# Reading an antibody's interface with p53 and DNA damage-regulated protein 1

Our starting design is an antibody Fv whose CDR-H2 lies between a helix and a strand of its target, p53 and DNA damage-regulated protein 1 from Mortierellaceae.

Target sequence: MELVSNLQKRELVAEDILTNKELIVDYDRRRNSNREALSKLKKELSQEKKVWVNLGDMFIKMPKENVEKMIKKDQTTLDEEIADIRETMKQKVVELEQLEGGDGSKSRAFQLKGMK

Starting design: VH: EVQLVESGPALVKPTQTLTLTCSFSGFSLDTYRVNVSWIRQPPGKALEWLALIEENPVLLYITYSSSLKTRLTISKDTSKSQVVLTMTNMDPVDTATYYCARKDEDFDDPDYVFYLWGRGTLVTVSS VL: QPVLTQPPSASGTPGQRVTISCSGSSSNIGSREVSWYQQVPGTAPKLLIYGNDDRPSGVPDRFSGSKSATSASLAISGLQSEDEADYYCAADDGSSSSLYVFGGGTKLTVL

In silico complex, binder last:
Amino acid sequence: MELVSNLQKRELVAEDILTNKELIVDYDRRRNSNREALSKLKKELSQEKKVWVNLGDMFIKMPKENVEKMIKKDQTTLDEEIADIRETMKQKVVELEQLEGGDGSKSRAFQLKGMK
Amino acid sequence: EVQLVESGPALVKPTQTLTLTCSFSGFSLDTYRVNVSWIRQPPGKALEWLALIEENPVLLYITYSSSLKTRLTISKDTSKSQVVLTMTNMDPVDTATYYCARKDEDFDDPDYVFYLWGRGTLVTVSS
Amino acid sequence: QPVLTQPPSASGTPGQRVTISCSGSSSNIGSREVSWYQQVPGTAPKLLIYGNDDRPSGVPDRFSGSKSATSASLAISGLQSEDEADYYCAADDGSSSSLYVFGGGTKLTVL
Repeated sequence: MELVSNLQKRELVAEDILTNKELIVDYDRRRNSNREALSKLKKELSQEKKVWVNLGDMFIKMPKENVEKMIKKDQTTLDEEIADIRETMKQKVVELEQLEGGDGSKSRAFQLKGMK
Repeated sequence: EVQLVESGPALVKPTQTLTLTCSFSGFSLDTYRVNVSWIRQPPGKALEWLALIEENPVLLYITYSSSLKTRLTISKDTSKSQVVLTMTNMDPVDTATYYCARKDEDFDDPDYVFYLWGRGTLVTVSS
Repeated sequence: QPVLTQPPSASGTPGQRVTISCSGSSSNIGSREVSWYQQVPGTAPKLLIYGNDDRPSGVPDRFSGSKSATSASLAISGLQSEDEADYYCAADDGSSSSLYVFGGGTKLTVL
């Protein structure tokens, strides 16, 4: 019973770590799309006063200046969210190591390279 | 597998508006990665770029050849998974094979590379 | 006429090496990457070279590209009869609203 409970706890913590890693990948992909959009606003769309914004199911035309501000604010929010998720993952890594006996050298289930 | 197919009239009279569509075979534009350009080629002459419509999760980018900008409109028809080009005030000098081509999606590279082309459709402008 | 200047024709015999030049300006080739397209008569263009010197999958390594300053070059080594086609260089042009420009084309004849 206690052995099974510890294994279930380790699986839940490991799942949380992987979920957070996937979320960082998604947020970074969104940051890259925002970076591309800002570059296009400076170059290909430099002479436009209004631009088409993608809302998923539809596009709306908005003043370029407002769109630039929205994208830059989203970049700041994404930077903050990624930093928070990274801090949470550090705590989860420590928790997983404690559940696995505390020295980490025995943890094969936690071979998540690139977790720095 | 993925193919582009141009469609539109083979013959247009001077001053009329040309409407061309570019349809994807094997994919739907409602997954959305519109990255389509129109390029034309008069018989026996060089290629001429006309327009691009490209989108990412944030913006829709539309650009036109500066010499033809006032005559061209490019749009996405999401209900039919098609890209549409209209060209107003057609003239015999606009007689050409019209191609649609797909741009490579490279998120940090601004340079255009057309890796997939339709077979083209010949449009003759004549009285 | 075309922003990018190519010789209108070139020729070679089978097995020879042929080069096709493409001359531009600082607003295009000088600051942007060059692509090359092959067009066999009666067919649509096909991407041959991108990024100045990269080949897509399926393009033989006897096709190579290079760029220096505001000029680019396509080289075809070991020339074959099926290489007889029109060849176009192309690049983005920053001198006007993100135009994409093609060269005038070079008709390659294999003698």

Every structure and outcome here is a computer prediction, not a measurement. Numbering runs sequentially along each chain; binder residues are marked VH or VL, and unmarked residues are the target's.

VH V58 and VH L60 pair their backbones with the target strand at N54 and W52. VH L59 and VH Y61 rest against the helix, where VH N56 hydrogen-bonds to E36 and VH E54 forms a salt bridge with K40.

## Where CDR-H2 meets helix and strand

Step 1. Would VH L59→N hurt how this binder sticks to the target?

Result: Yes, it is predicted to hurt badly. In the parent, our best design so far, the leucine nestles among A37, L41 and V53. With asparagine, the binder cannot be placed reliably, probably because a polar amide gives up water and gains little among these nonpolar neighbours.

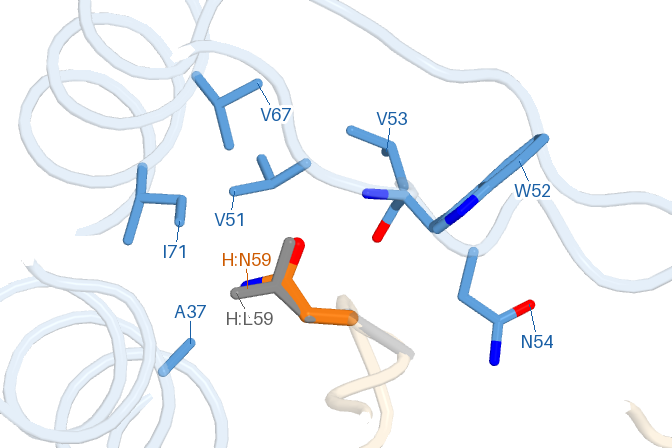
VH L59→N is overlaid on the parent's pose near A37 and V53, with the old side chain gray, the new one orange and target residues blue. Dashes in these pictures mark polar contacts in a single prediction; some don't hold up in repeat predictions, and the text doesn't count them.

Step 2. True or false: compared with the parent, VH V58→F changes binding very little.

Result: False; predicted binding deteriorates sharply. Valine fits against S33, N34, A37 and I71, whereas phenylalanine leaves the pose uncertain. The ring may be too bulky to let the backbone pair with N54.

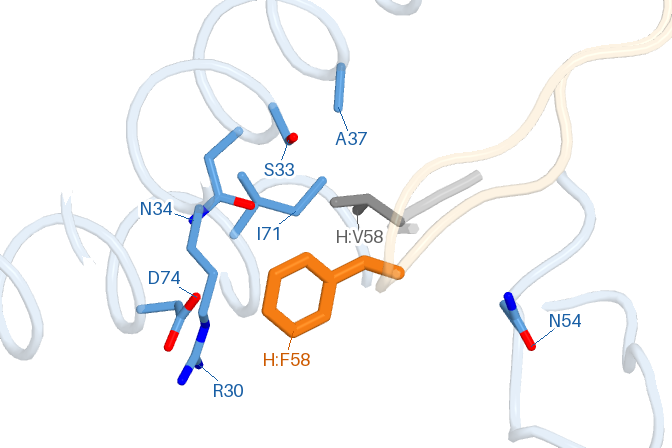
VH V58→F is shown with S33, N34, A37, N54 and I71.

Step 3. Where does VH Y61→E belong: stronger binder, weaker binder or no change?

Result: A much weaker binder, by prediction. Tyrosine lies against K40 and L45, but no dependable arrangement emerges with glutamate. An acid near a lysine sounds attractive, yet it apparently cannot replace the ring's packing.

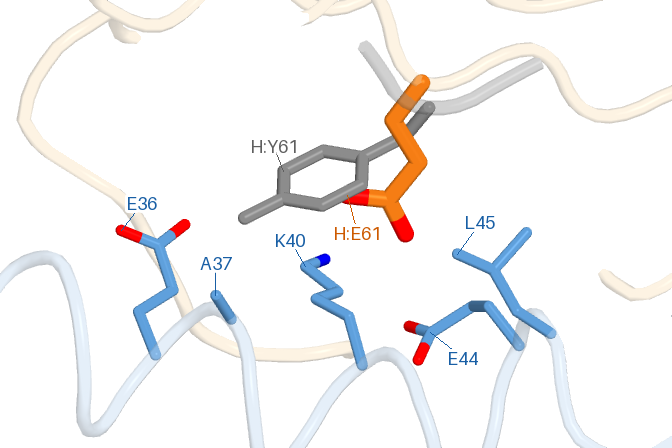
VH Y61→E is overlaid on the parent's pose beside K40, E44 and L45.

## CDR-L3

Step 4. What is the expected effect of VL S98→N on binding?

Result: Essentially none is expected. Neither side chain holds a contact with the target. Elsewhere VH K76 comes to rest on F59, without evident benefit, and the starting design remains the parent.

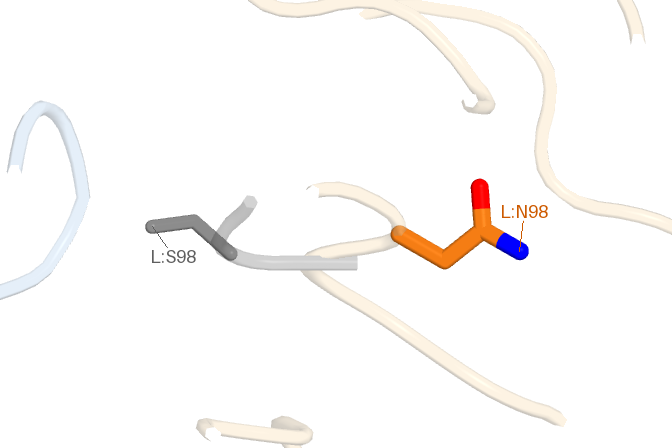
VL S98→N is shown in the variant's pose, with no target residue near enough to draw.

## CDR-H2 around target E36 and F59

Step 5. Would VH N56→R hurt binding?

Result: No, it is predicted to help, and the mutation is carried forward. Asparagine's hydrogen bonds to E36 and the S33 backbone give way to a salt bridge with E36, while the backbone bond to N54 stays.

Nearby, VH E54 loses both its bridge to K40 and its unfavorable closeness to E36. VH E55 gains contact with F59, and VH V58 leaves N34. Better charge matching around E36 plausibly explains the gain.

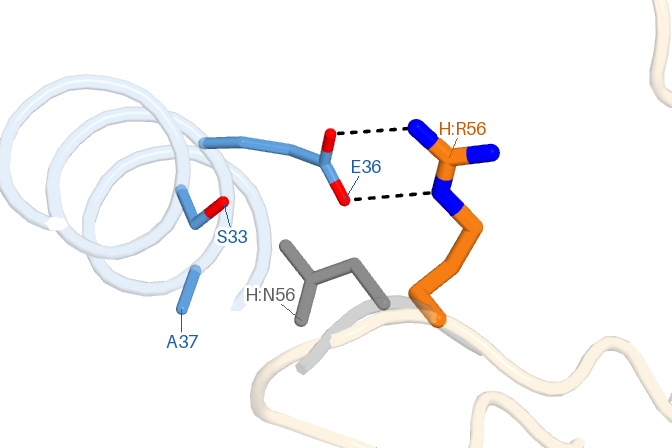
VH N56→R is shown with S33, E36 and A37.

Step 6. True or false: VH R56→K makes little difference to binding.

Result: False; modelled binding deteriorates. Lysine keeps the E36 salt bridge and the backbone bond to N54, and even leans on E36, so the contacts do not explain the loss. Arginine's broad guanidinium group may simply engage the carboxylate better.

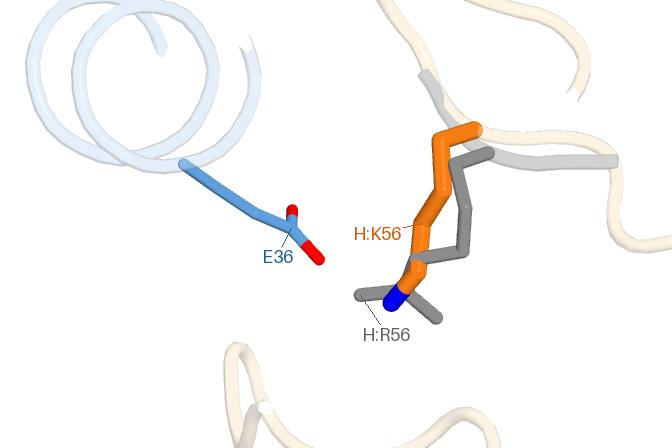
VH R56→K is shown beside E36.

Step 7. Which bin takes VH E55→F: stronger, weaker or unchanged?

Result: Predicted binding is far weaker. Both glutamate and phenylalanine touch F59, so the contacts offer no clear cause. Bringing aromatic rings together does not guarantee a gain.

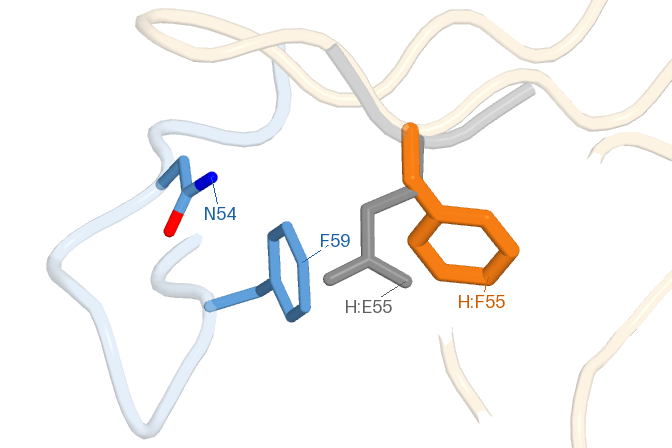
VH E55→F is shown with N54 and F59.

Step 8. In brief, what should VH Y61→P do to binding?

Result: It is expected to diminish binding greatly. In this parent, tyrosine hydrogen-bonds to E36 as well as covering K40 and L45. The proline variant has no trustworthy pose, perhaps because it both removes the ring and constrains the backbone next to the strand pairing.

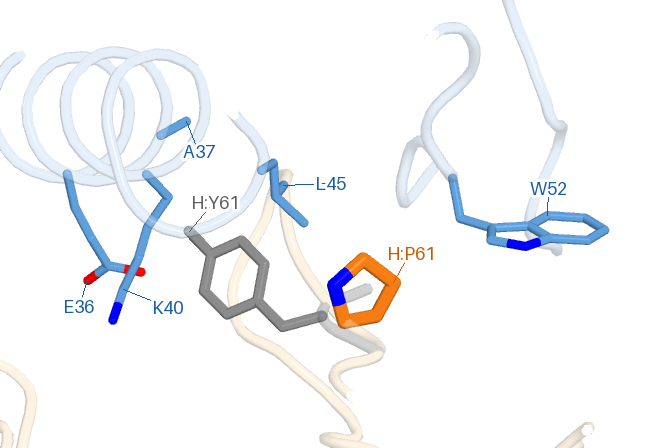
VH Y61→P is overlaid on the parent's pose near E36, K40, L45 and W52.

Step 9. Would VH R56→T loosen the binder's hold?

Result: Yes, it is predicted to. Threonine keeps the backbone bond to N54 but cannot form the E36 salt bridge. VH E54 regains its bridge to K40 and again sits close to the like-charged E36, which suggests that the benefit of step 5 is undone.

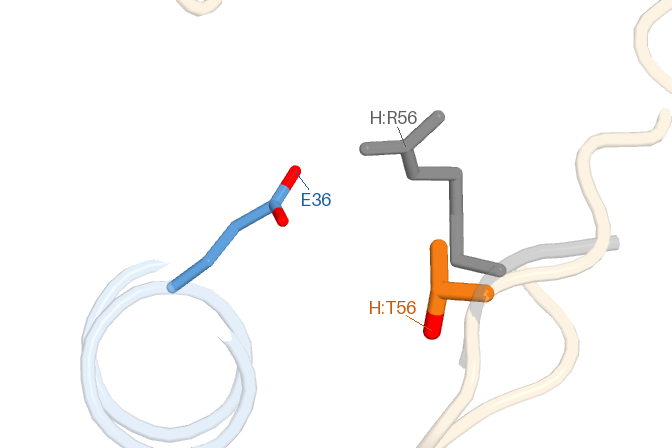
VH R56→T is shown beside E36.

Step 10. True or false: VH Y61→W leaves binding much as it is.

Result: False; computed binding falls steeply. Tryptophan touches E36 and K40, but tyrosine's hydrogen bond and L45 contact are gone, and the pose shifts. Being aromatic seems insufficient here; size and shape probably matter too.

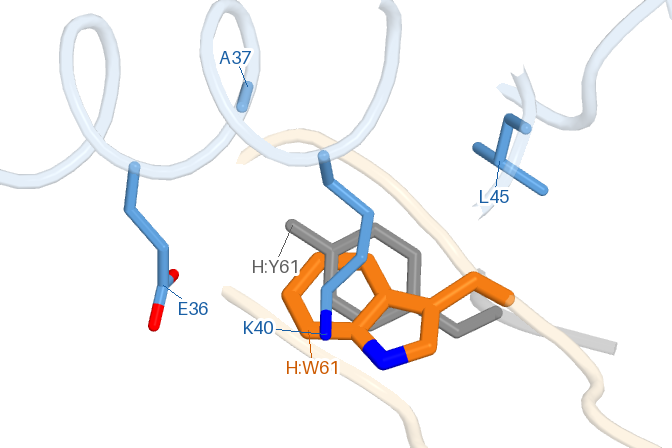
VH Y61→W is shown with E36, A37, K40 and L45.

Step 11. How would you sort VH R56→Y: stronger binder, weaker binder or no change?

Result: A stronger binder is predicted, and it becomes the parent. The salt bridge goes, but tyrosine lies along the helix against S33, E36, A37 and K40, keeping the backbone bond to N54.

The pose shifts as well. VH E55 trades its F59 contact for a hydrogen bond to N54, VH P57 reaches R30, and VH V58 leaves S33 and A37 for M70. Broad packing, together with this reseating, appears to outweigh the lost charge pair.

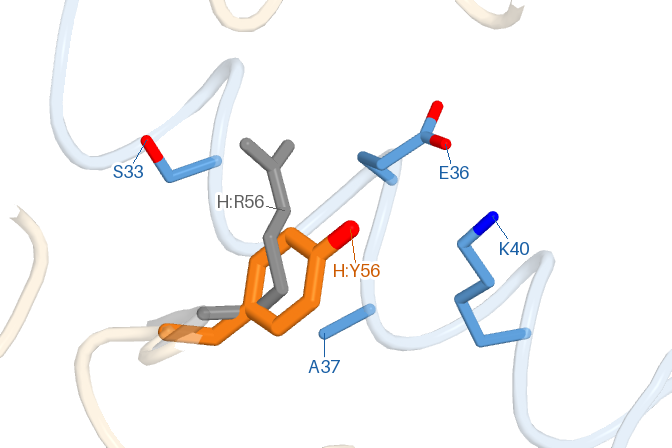
VH R56→Y is shown in the variant's pose with S33, E36, A37 and K40.

## CDR-H3 and CDR-H2 along the helix

Step 12. What effect do you expect from VH F107→Y?

Result: No real effect is expected, and the parent stays. Phenylalanine touches S33, while tyrosine finds no lasting partner. VH T78 also loses a hydrogen bond to the D57 backbone, so both contacts seem to contribute little.

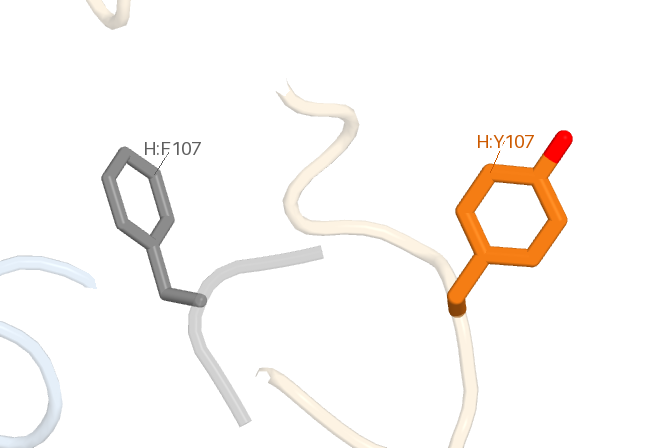
VH F107→Y is shown in the variant's pose, with no target residue within drawing range.

Step 13. Would VH P57→Y hurt binding?

Result: Yes, a large loss is predicted. Tyrosine touches R30 and S33 just as proline does, but VH Y56 loses contact with S33, VH V58 with M70, and VH T78 with F59. Proline may hold the loop in a shape that seats these other residues.

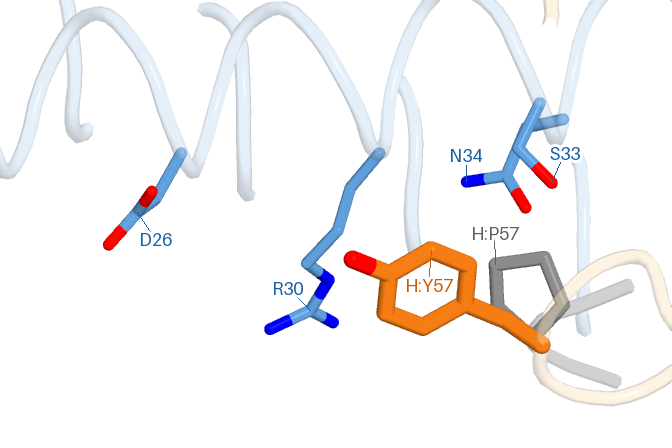
VH P57→Y is shown with D26, R30, S33 and N34.

Step 14. True or false: VH D108→Y changes binding very little.

Result: True, according to the prediction, so the parent is kept. Aspartate only grazes N32, and tyrosine makes no persistent contact. The bond from VH T78 to D57 and the contact of VH F107 with S33 disappear, again at little apparent cost.

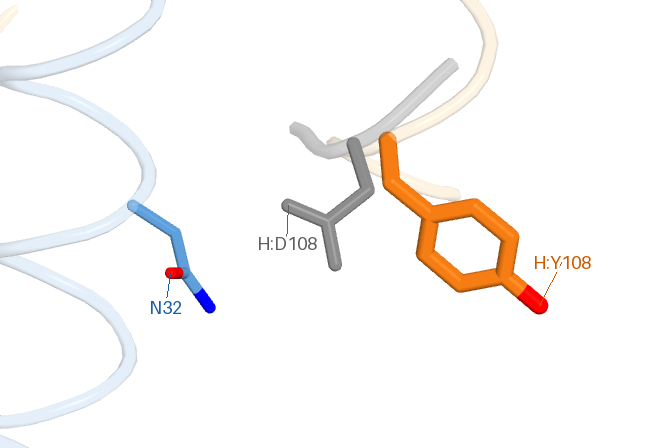
VH D108→Y is shown near N32.

Step 15. Stronger, weaker or unchanged: where does VH E54→R fall?

Result: Predicted binding is stronger, and the mutation is kept. In the parent, glutamate merely brushes K40, whereas arginine forms a salt bridge with E36. VH Y112 loses a hydrogen bond to K40, but the likely advantage is that E36 has a positive partner again while VH Y56 still covers the helix.

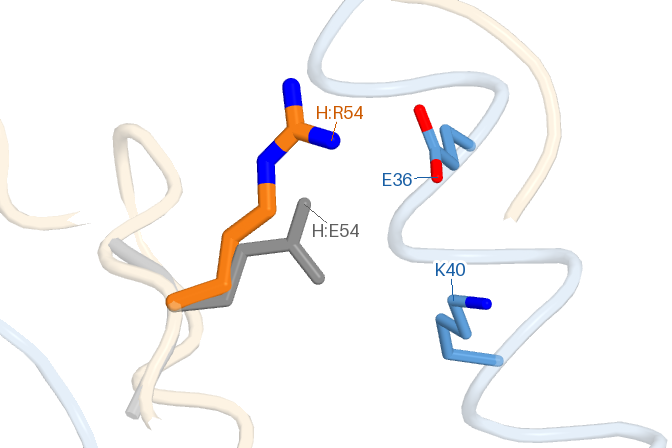
VH E54→R is shown with E36 and K40.

## The whole interface

The best design carries VH E54→R + VH N56→Y, the latter reached by way of arginine, and is predicted to bind far better than the start.

Final design: VH: EVQLVESGPALVKPTQTLTLTCSFSGFSLDTYRVNVSWIRQPPGKALEWLALIREYPVLLYITYSSSLKTRLTISKDTSKSQVVLTMTNMDPVDTATYYCARKDEDFDDPDYVFYLWGRGTLVTVSS VL: QPVLTQPPSASGTPGQRVTISCSGSSSNIGSREVSWYQQVPGTAPKLLIYGNDDRPSGVPDRFSGSKSATSASLAISGLQSEDEADYYCAADDGSSSSLYVFGGGTKLTVL

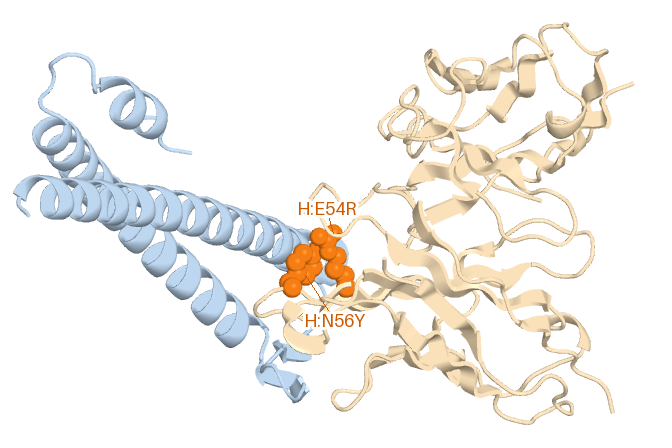
The final complex shows the target in pale blue, the binder in pale orange, and VH R54 and VH Y56 as orange spheres.

So what does this target want? The predictions favor a CDR-H2 that pairs its backbone with the strand at W52 and N54 while presenting nonpolar side chains: compact VH V58, VH L59 against A37 and L41, and VH L60 on W52 and F59, though that leucine is never varied. Along the helix, they favor tyrosine at VH 56 and VH 61, proline at VH 57, and arginine at VH 54 to pair with E36.

They disfavor the large rings tried at VH 55, VH 57 and VH 58, a polar amide at VH 59, and every tested replacement of VH Y61, even tryptophan. The mutations tried in CDR-H3 and CDR-L3 leave predicted binding about the same.